# Side-chain preferences at a minibinder interface with EspG

## The target and its site

The target is EspG, an ESX secretion-associated protein from Actinomycetes. The sequence used here may cover only one domain of it.

Target sequence: MVSRFDFTLGSVEAVVVGRALGVDVRVFPLRISHTTVDPLRFARLALRVHEDLQDRGLSTRGELDPGVRTAFELLGDHRVTVTASGTDSRAGDLALHAATDGAQALVIRQAPGEDRLWFSLFPDEELVPRVAGSLTPADPAPGTPLSVSRREDERPRSALAALRQAEEEFDEEETEAFGSLQVTTVVRSRRPARARAVSEEDRLDEVLAAPRRGGGYFTAHGRGRHGERRSAIPVTWLDTEDGRYLVSTRTDATGTITATYAPAGFPAVAEAVRDMIAAVY

The site lies largely across β-strands, with loops and helical residues at its margins. It includes a run of glycines, Gly214 to Gly216, followed by Tyr217, and a neighbouring surface formed by Ile233, Pro234, Thr236 and Val247 to Thr249. Charged residues such as Arg31, Asp93, Arg150 and Arg212 border it. The binder is a helical minibinder of 94 residues that meets this surface mainly through helices 1 and 2.

Starting binder sequence: SMEELIRELYEELKKLVLKDPELLNQIADIVEEISFSDSEEAEELVEELLDKAKEIIKAGPDEIEELKKEANEILDKAKELIIKEKREAERKSQ

This is the structural model for those sequences.
Amino acid sequence: MVSRFDFTLGSVEAVVVGRALGVDVRVFPLRISHTTVDPLRFARLALRVHEDLQDRGLSTRGELDPGVRTAFELLGDHRVTVTASGTDSRAGDLALHAATDGAQALVIRQAPGEDRLWFSLFPDEELVPRVAGSLTPADPAPGTPLSVSRREDERPRSALAALRQAEEEFDEEETEAFGSLQVTTVVRSRRPARARAVSEEDRLDEVLAAPRRGGGYFTAHGRGRHGERRSAIPVTWLDTEDGRYLVSTRTDATGTITATYAPAGFPAVAEAVRDMIAAVY
Amino acid sequence: SMEELIRELYEELKKLVLKDPELLNQIADIVEEISFSDSEEAEELVEELLDKAKEIIKAGPDEIEELKKEANEILDKAKELIIKEKREAERKSQ
Repeated sequence: MVSRFDFTLGSVEAVVVGRALGVDVRVFPLRISHTTVDPLRFARLALRVHEDLQDRGLSTRGELDPGVRTAFELLGDHRVTVTASGTDSRAGDLALHAATDGAQALVIRQAPGEDRLWFSLFPDEELVPRVAGSLTPADPAPGTPLSVSRREDERPRSALAALRQAEEEFDEEETEAFGSLQVTTVVRSRRPARARAVSEEDRLDEVLAAPRRGGGYFTAHGRGRHGERRSAIPVTWLDTEDGRYLVSTRTDATGTITATYAPAGFPAVAEAVRDMIAAVY
Repeated sequence: SMEELIRELYEELKKLVLKDPELLNQIADIVEEISFSDSEEAEELVEELLDKAKEIIKAGPDEIEELKKEANEILDKAKELIIKEKREAERKSQ
């Protein structure tokens, strides 16, 4: 068993190795061009790939290094996948695909602007910090979490709301749905005597006005012992010149949408990723 | 296929984060629930979301608010479909 192994492949090399092992390496969010269907051209590519792998010590006497084989086998057969897909104005795109069977984990990261895939095989307990740590470095934004709620547009769905109450547990809060999605604007124009409400609108305006450097989202998917599909709600991050936020959005039974912008350093991102993975086991 | 549509939509969502991370969350949340549906109506809604996301990514200031309103209408339809299909599934299991 291989506990730690790192190597790189170009996309053509990864496709060739994957085909030899019966594993499709073209997984989201990796960008791997499918360029050759001609069997003769593919055979010539495979010969060059084989020679390169031997020169680099990733193959010996026609057999793939055990670390390479283990990585591709885990890519093809696992319990959970995690992806990170994002963009950054300076570092470019983040594309990361991870797979784990609960004992070992694989991360494949694609370098921005070049044809290079970075494979890392490691014990599963390192998965969360490695995925969370793959983001472009950023400090948490200042302040405390901000939440904003806006009502659904001009029409509450009264019949639909009644159906939801009959299907599930009763929603404790009744909200009056009136007019515009600019509820915060309406509240602001109502002579608010409470400095807290005004202060929250000012902080929200600052967050929304801050220049954005990047952002992205994580996904997670799992397979139960009987092949059942499981998915987690994606986790979104937003990088501003003031720092990083995790952005969550929830819609309740009445159609009220609440968005939360939570300053997030590495520990908060790691916890969110950990929770996603746990949700799909 | 639904799987292909969802994969394409997730790639477009990466671009949407800079324009509207709140809308990204709403689309992703709905897509995760509707992805288990095999109905043609569900596929149609996901395709509409994909097309709308592409429009929003390219939109200028004059267009973007109307496009977001249209996206919210599609999301409402998708939510209604999810509720309808869950209710039908519960009825059949009884």

All structures and binding outcomes described here are computed predictions, not measurements. Each mutant carries one mutation and is compared with its parent, the best design up to that point.

## The end of helix 1 and the flank of helix 4

The first mutation is Leu18 to Glu. In the starting binder, Leu18 rests against the target's Thr87 and Gly214, and its backbone hydrogen-bonds to Arg212. Predicted affinity for the target worsens greatly. The glutamate touches only Arg212, forming no salt bridge, and the backbone hydrogen bond is gone. A carboxylate is probably a poor substitute for a nonpolar side chain on this threonine and glycine surface.

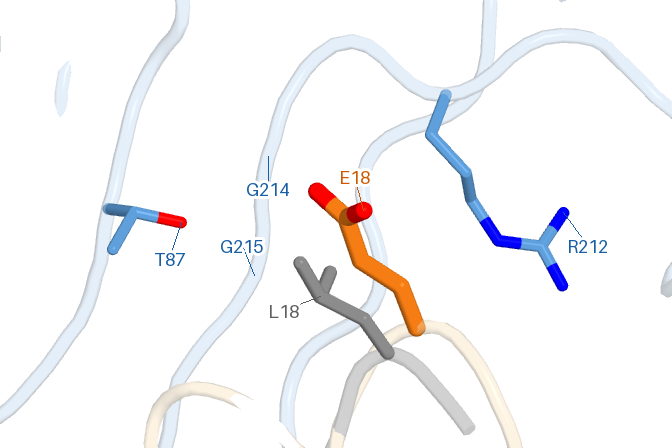
Binder Leu18 to Glu beside target Thr87, Arg212 and Gly214, with the old side chain in gray, the new one in orange and the target's residues in blue. Only one of the repeated predictions is pictured each time, with dashes for its possible hydrogen bonds; the description keeps to bonds found in a majority of the models.

The adjacent binder residue, Val17, lies against the target's Gly215. For the Val17 to Ala mutant, predicted affinity stays about level with the parent. Alanine meets Gly216 instead, and the binder's Pro21 gains contact with Thr236. Binder Arg7 loses Phe28, while Asn25 and Glu32 lose hydrogen bonds to Thr249 and Ser231. A small side chain seems sufficient over the glycines, but the parent is kept.

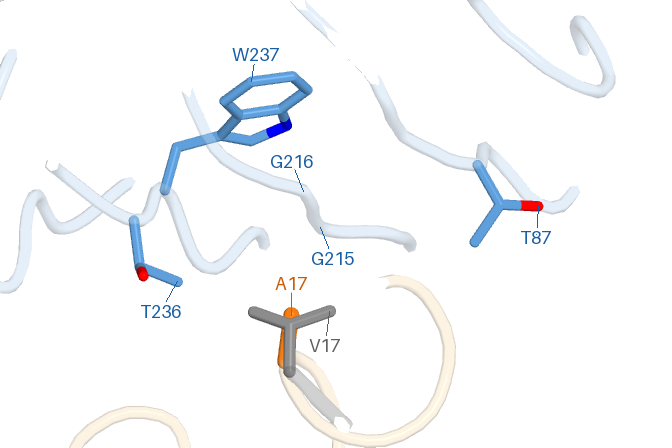
Binder Val17 to Ala, with target Gly215, Gly216 and Thr236.

On binder helix 4, Ile83 makes no lasting contact with the target. Computed binding for Ile83 to Arg is essentially unaltered. The arginine finds no stable partner either, so its charge presumably has little to act on. Binder Arg7 again loses Phe28, at no evident cost.

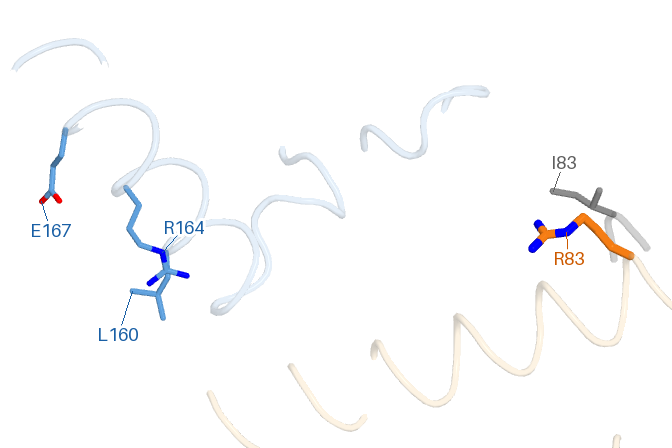
Binder Ile83 to Arg, with target Leu160, Arg164 and Glu167.

Ile83 to Ala shortens the same unengaged side chain. Predicted affinity is maintained. Alanine also stays clear of the target, and the Arg7 contact with Phe28 lapses once more. Since a long charged residue and a small neutral one fare alike, this position appears to contribute little, and Ile83 stays.

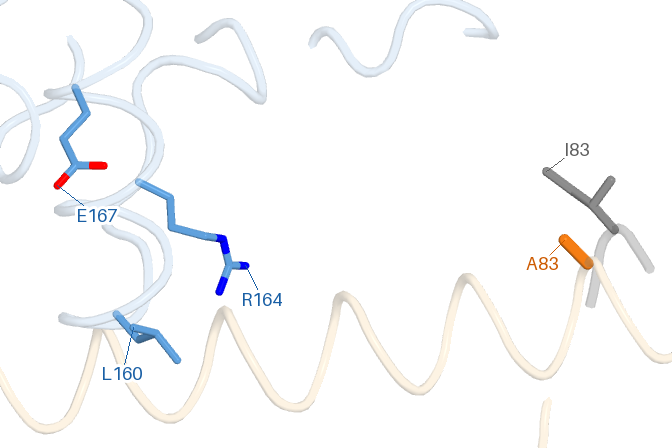
Binder Ile83 to Ala, with target Leu160, Arg164 and Glu167.

## Helix 2 and the neighbouring face of helix 1

Asp29 of binder helix 2 only grazes the target's Ile233. For the Asp29 to Phe mutant, predicted affinity rises relative to the parent. The ring lies against both Ile233 and Pro234, and the binder settles into a different position. Its Asn25 gains hydrogen bonds to the backbones of Pro234 and Thr249, while giving up the bond to the Val247 backbone and its close packing with Thr249. Arg7 loses Phe28. The likely benefit is that an aromatic ring covers a nonpolar patch that aspartate could not use. This mutant becomes the parent.

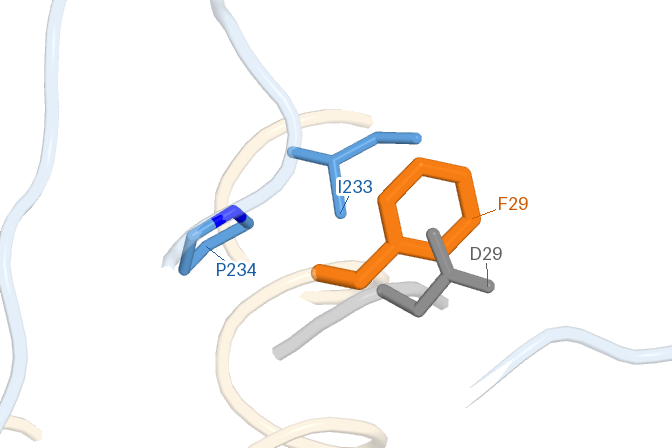
Binder Asp29 to Phe, with target Ile233 and Pro234.

In the new parent, binder Gln26 contacts the target's Thr249 and Ile257. Computed binding for Gln26 to Asn is weaker. Asparagine keeps the amide but is one methylene shorter, and it leaves Ile257 and only skims Thr249. The neighbouring Asn25 also loses its hydrogen bond to the Thr249 backbone. Reach therefore seems to matter here, and glutamine is retained.

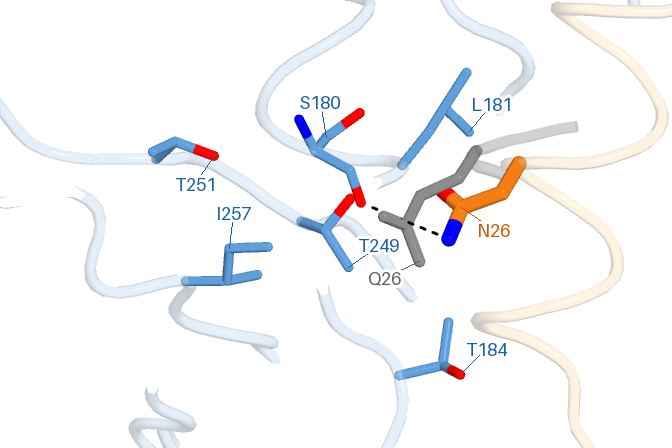
Binder Gln26 to Asn, with target Thr249 and Ile257.

Val17 to Leu enlarges the binder side chain that sits on the target's Gly215. Predicted affinity drops sharply. Leucine still touches Gly215, but the binder is displaced, and Leu18 loses its backbone hydrogen bond to Arg212. Asn25 trades its bond to the Thr249 backbone for one to Val247 and packs against Thr249, while Lys14 picks up Ser85. Given that alanine was tolerated in the earlier parent, the probable explanation is limited room: the helix lies close to the glycine strand, and a longer side chain pushes it out of place.

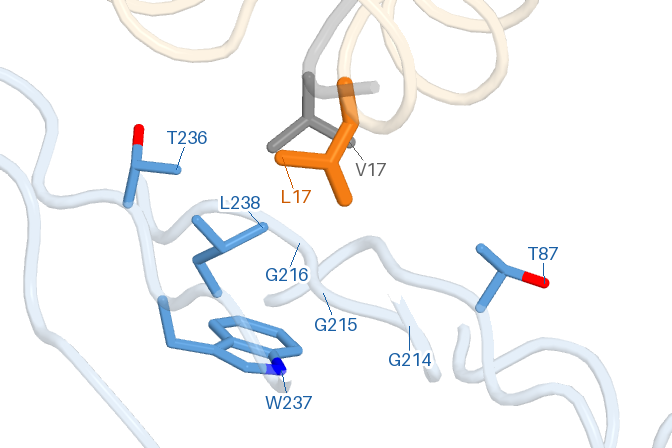
Binder Val17 to Leu, with target Gly214, Gly215 and Gly216.

Further back along helix 1, binder Glu11 forms a salt bridge with the target's Arg31. For the Glu11 to Asp mutant, predicted affinity holds roughly level. Aspartate makes the same salt bridge, and no other contact changes. The flexible arginine can presumably accommodate either length of acid, and the parent stands.

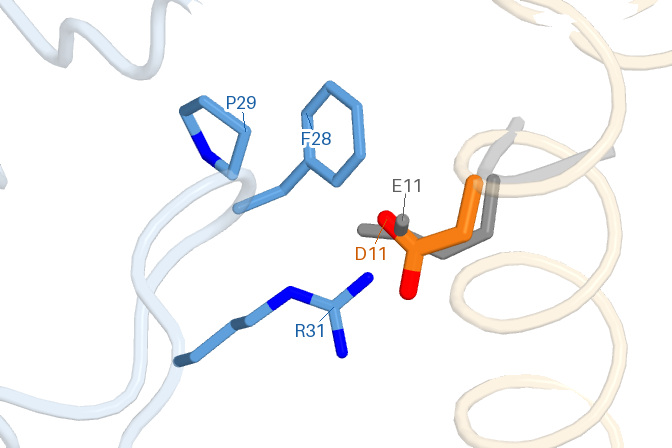
Binder Glu11 to Asp, with target Phe28, Pro29 and Arg31.

Binder Pro21, at the start of helix 2, sits against the target's Val247. Computed binding for Pro21 to Leu is much weaker. The mutant cannot be placed on the target with confidence, so there are no new contacts to interpret. Proline is compact and restricts the backbone in a way that suits the beginning of a helix. Leucine may disturb that geometry, crowd the target, or both.

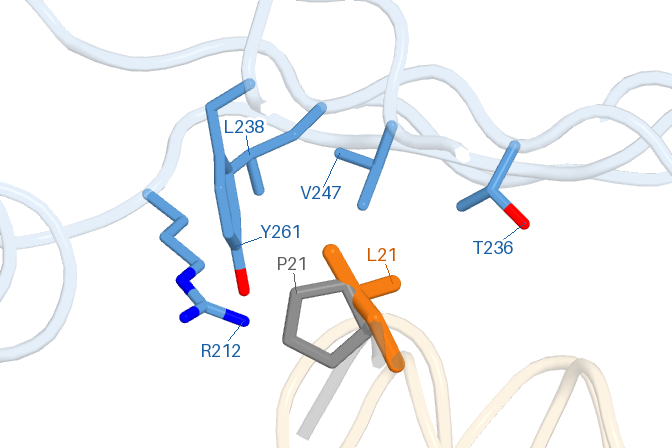
Binder Pro21 to Leu, with target Thr236, Leu238, Val247 and Tyr261.

Leu18 to Glu now recurs in the Phe29 parent, where the binder's leucine touches Gly214 and hydrogen-bonds through its backbone to Arg212. Predicted affinity worsens, though less severely than before. This time the backbone bond survives, and the glutamate lies along Arg212, again without a salt bridge. The Gly214 contact disappears and the binder moves. Its Val17 and Pro21 gain Gly216 and Thr236, but Asn25 loses its hydrogen bonds to Thr249. Both mutants suggest that a nearby arginine does not compensate for losing leucine's nonpolar packing.

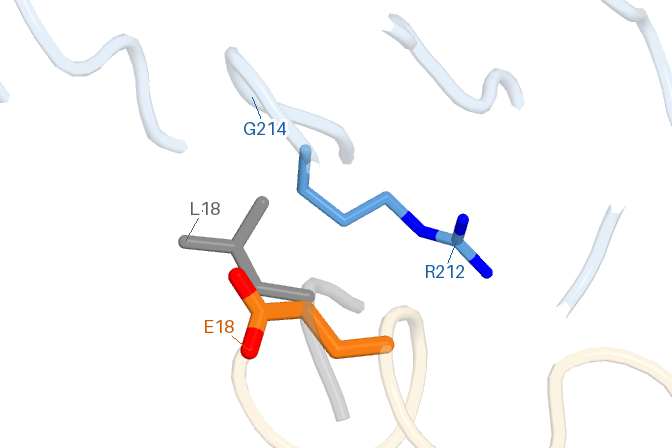
Binder Leu18 to Glu in the Phe29 parent, with target Arg212 and Gly214.

## The surface from Asp93 to Tyr217

Binder Lys14 has mixed surroundings: it touches the target's Gly86 and forms a salt bridge with Asp93, but also lies near the like charge of Arg31. For the Lys14 to Glu mutant, predicted affinity falls steeply. No reliable bound arrangement emerges, so the reason can only be inferred from the parent. Reversing the charge would replace attraction to Asp93 with repulsion, which apparently outweighs any benefit from Arg31.

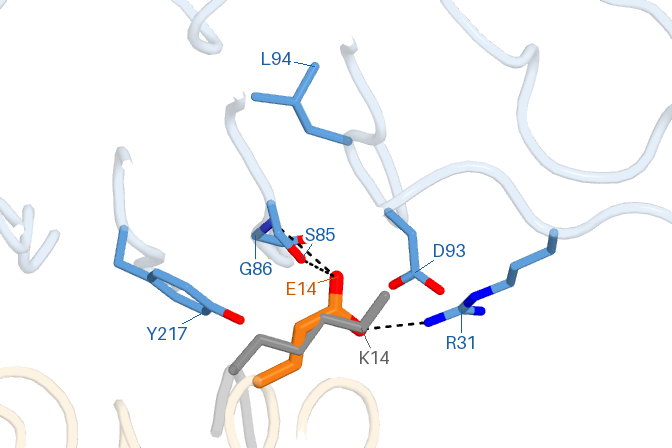
Binder Lys14 to Glu, with target Arg31, Gly86 and Asp93.

On helix 2, binder Leu24 presses against the target's Tyr217 and Thr236. Computed binding for Leu24 to Ala is tighter. Alanine keeps only the Tyr217 contact, and the binder readjusts around that residue. Val17 now reaches the tyrosine, and the backbone hydrogen bond to it passes from Tyr10 to Leu13. Arg7 regains Phe28, whereas Asn25 loses its bond to the Pro234 backbone and Glu32 loses its packing with His221. Removing bulk plausibly lets Tyr217 fit better between the two helices. This mutant, carrying Ala24 and Phe29, becomes the parent.

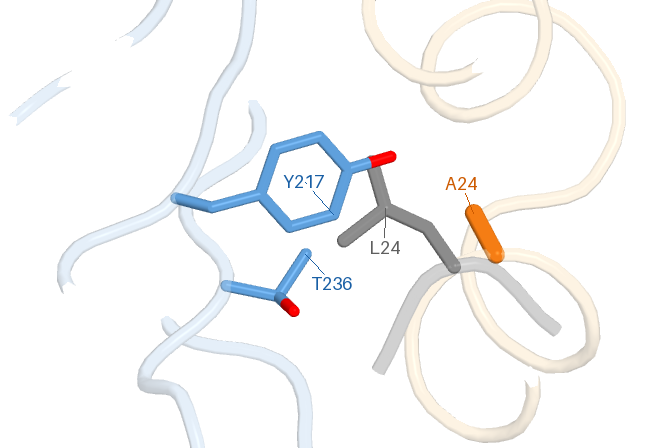
Binder Leu24 to Ala, with target Tyr217 and Thr236.

One helical turn further on, binder Ala28 contacts the target's Tyr217 and Pro234. With Ala28 to Phe, predicted affinity worsens greatly. The ring touches the same residues, but the binder is repositioned. Leu13 and Val17 both lose Tyr217, and the backbone hydrogen bond reverts to Tyr10. A new contact between binder Ile83 and target Leu163 does not make up the difference. The ring probably takes space that Tyr217 needs, undoing the arrangement that came with Ala24.

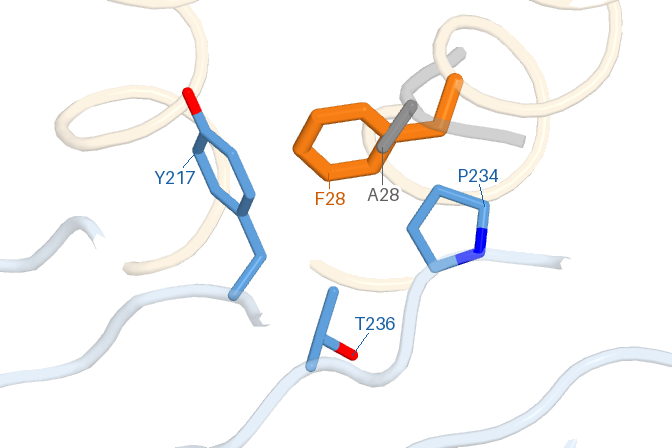
Binder Ala28 to Phe, with target Tyr217, Pro234 and Thr236.

## Helix 4 and the edge near Arg150

Binder Leu75, on helix 4, has no persistent contact with the target. For the Leu75 to Tyr mutant, predicted affinity stays about the same. Tyrosine does not engage the target either, which probably explains the indifference. Elsewhere, the salt bridge from binder Glu22 to target Arg150 disappears without an apparent penalty. The parent is unchanged.

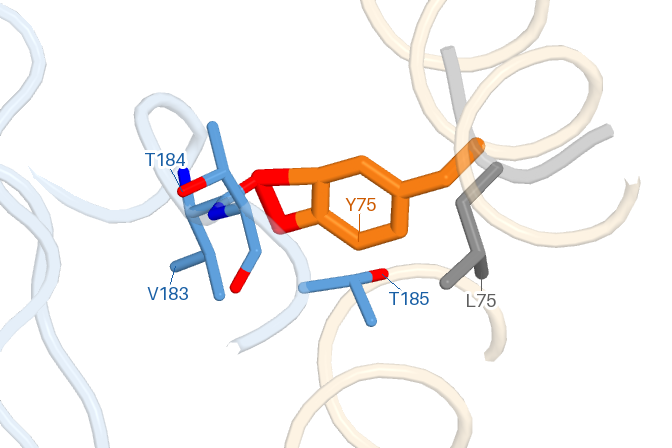
Binder Leu75 to Tyr, with target Val183, Thr184 and Thr185.

In the parent, binder Glu22 pairs with Arg150, lies against Ala259 and Tyr261, and hydrogen-bonds to the tyrosine. Computed binding for Glu22 to Asp is largely unaltered. Aspartate keeps only the salt bridge. The binder moves, with Pro21 and Asn25 losing their hold on Val247, and Asn25 also leaving Ser248. The contacts do not explain why these losses cost so little. Glu22 is retained.

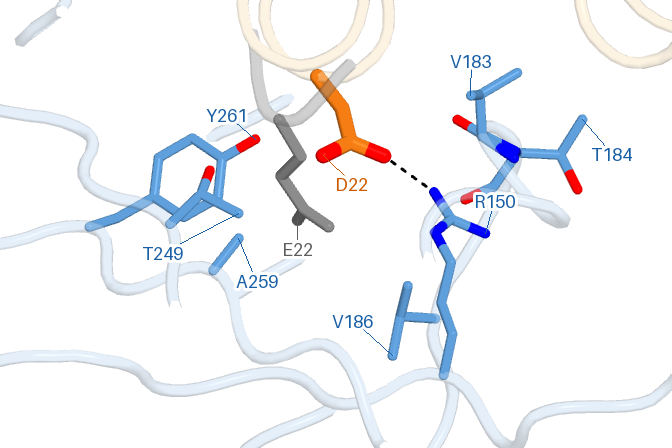
Binder Glu22 to Asp, with target Arg150, Ala259 and Tyr261.

## The interface as a whole

The best design carries two mutations, Asp29 to Phe and Leu24 to Ala. Its interface is modelled with confidence, and it is predicted to bind far better than the starting design.

Final binder sequence: SMEELIRELYEELKKLVLKDPELANQIAFIVEEISFSDSEEAEELVEELLDKAKEIIKAGPDEIEELKKEANEILDKAKELIIKEKREAERKSQ

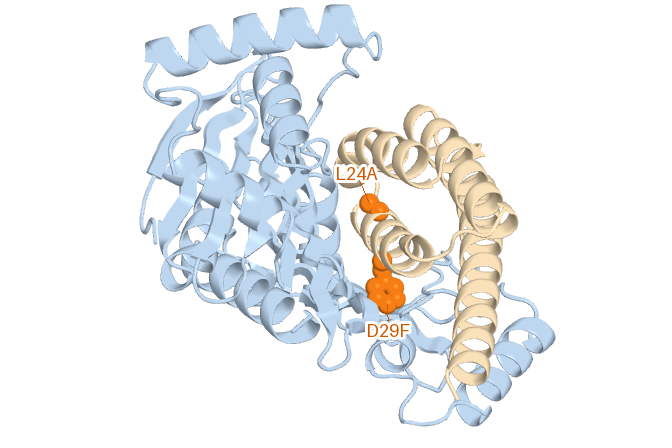
The final complex, with the target in pale blue, the binder in pale orange and the side chains that differ from the start as orange spheres.

In this model, the target's Tyr217 is surrounded by binder Tyr10, Leu13, Val17, Ala24 and Ala28, and Asn25 hydrogen-bonds to Thr236, Val247 and Thr249. Helix 4 adds salt bridges from Asp76, Lys79 and Arg87 to the target's Arg155, Glu167 and Glu169. Tyr10, Leu13, Asn25 and these three charged residues were never mutated, so their individual importance is untested.

The predictions favor a binder that leaves room for Tyr217 and covers the nonpolar surface beside it. That means alanine at binder positions 24 and 28, valine or alanine at 17 over the glycines, and phenylalanine at 29 against Ile233 and Pro234. They also favor a lysine at 14 to meet Asp93, leucine at 18 against Gly214, proline at 21 against Val247, and the full length of glutamine at 26. Either acid serves at 11 and 22, and positions 75 and 83 tolerate the substitutions tried. What they disfavor is extra bulk at 17, 24 or 28, replacing Pro21 with leucine, shortening Gln26, and placing glutamate at 14 or 18, even though a target arginine lies near each.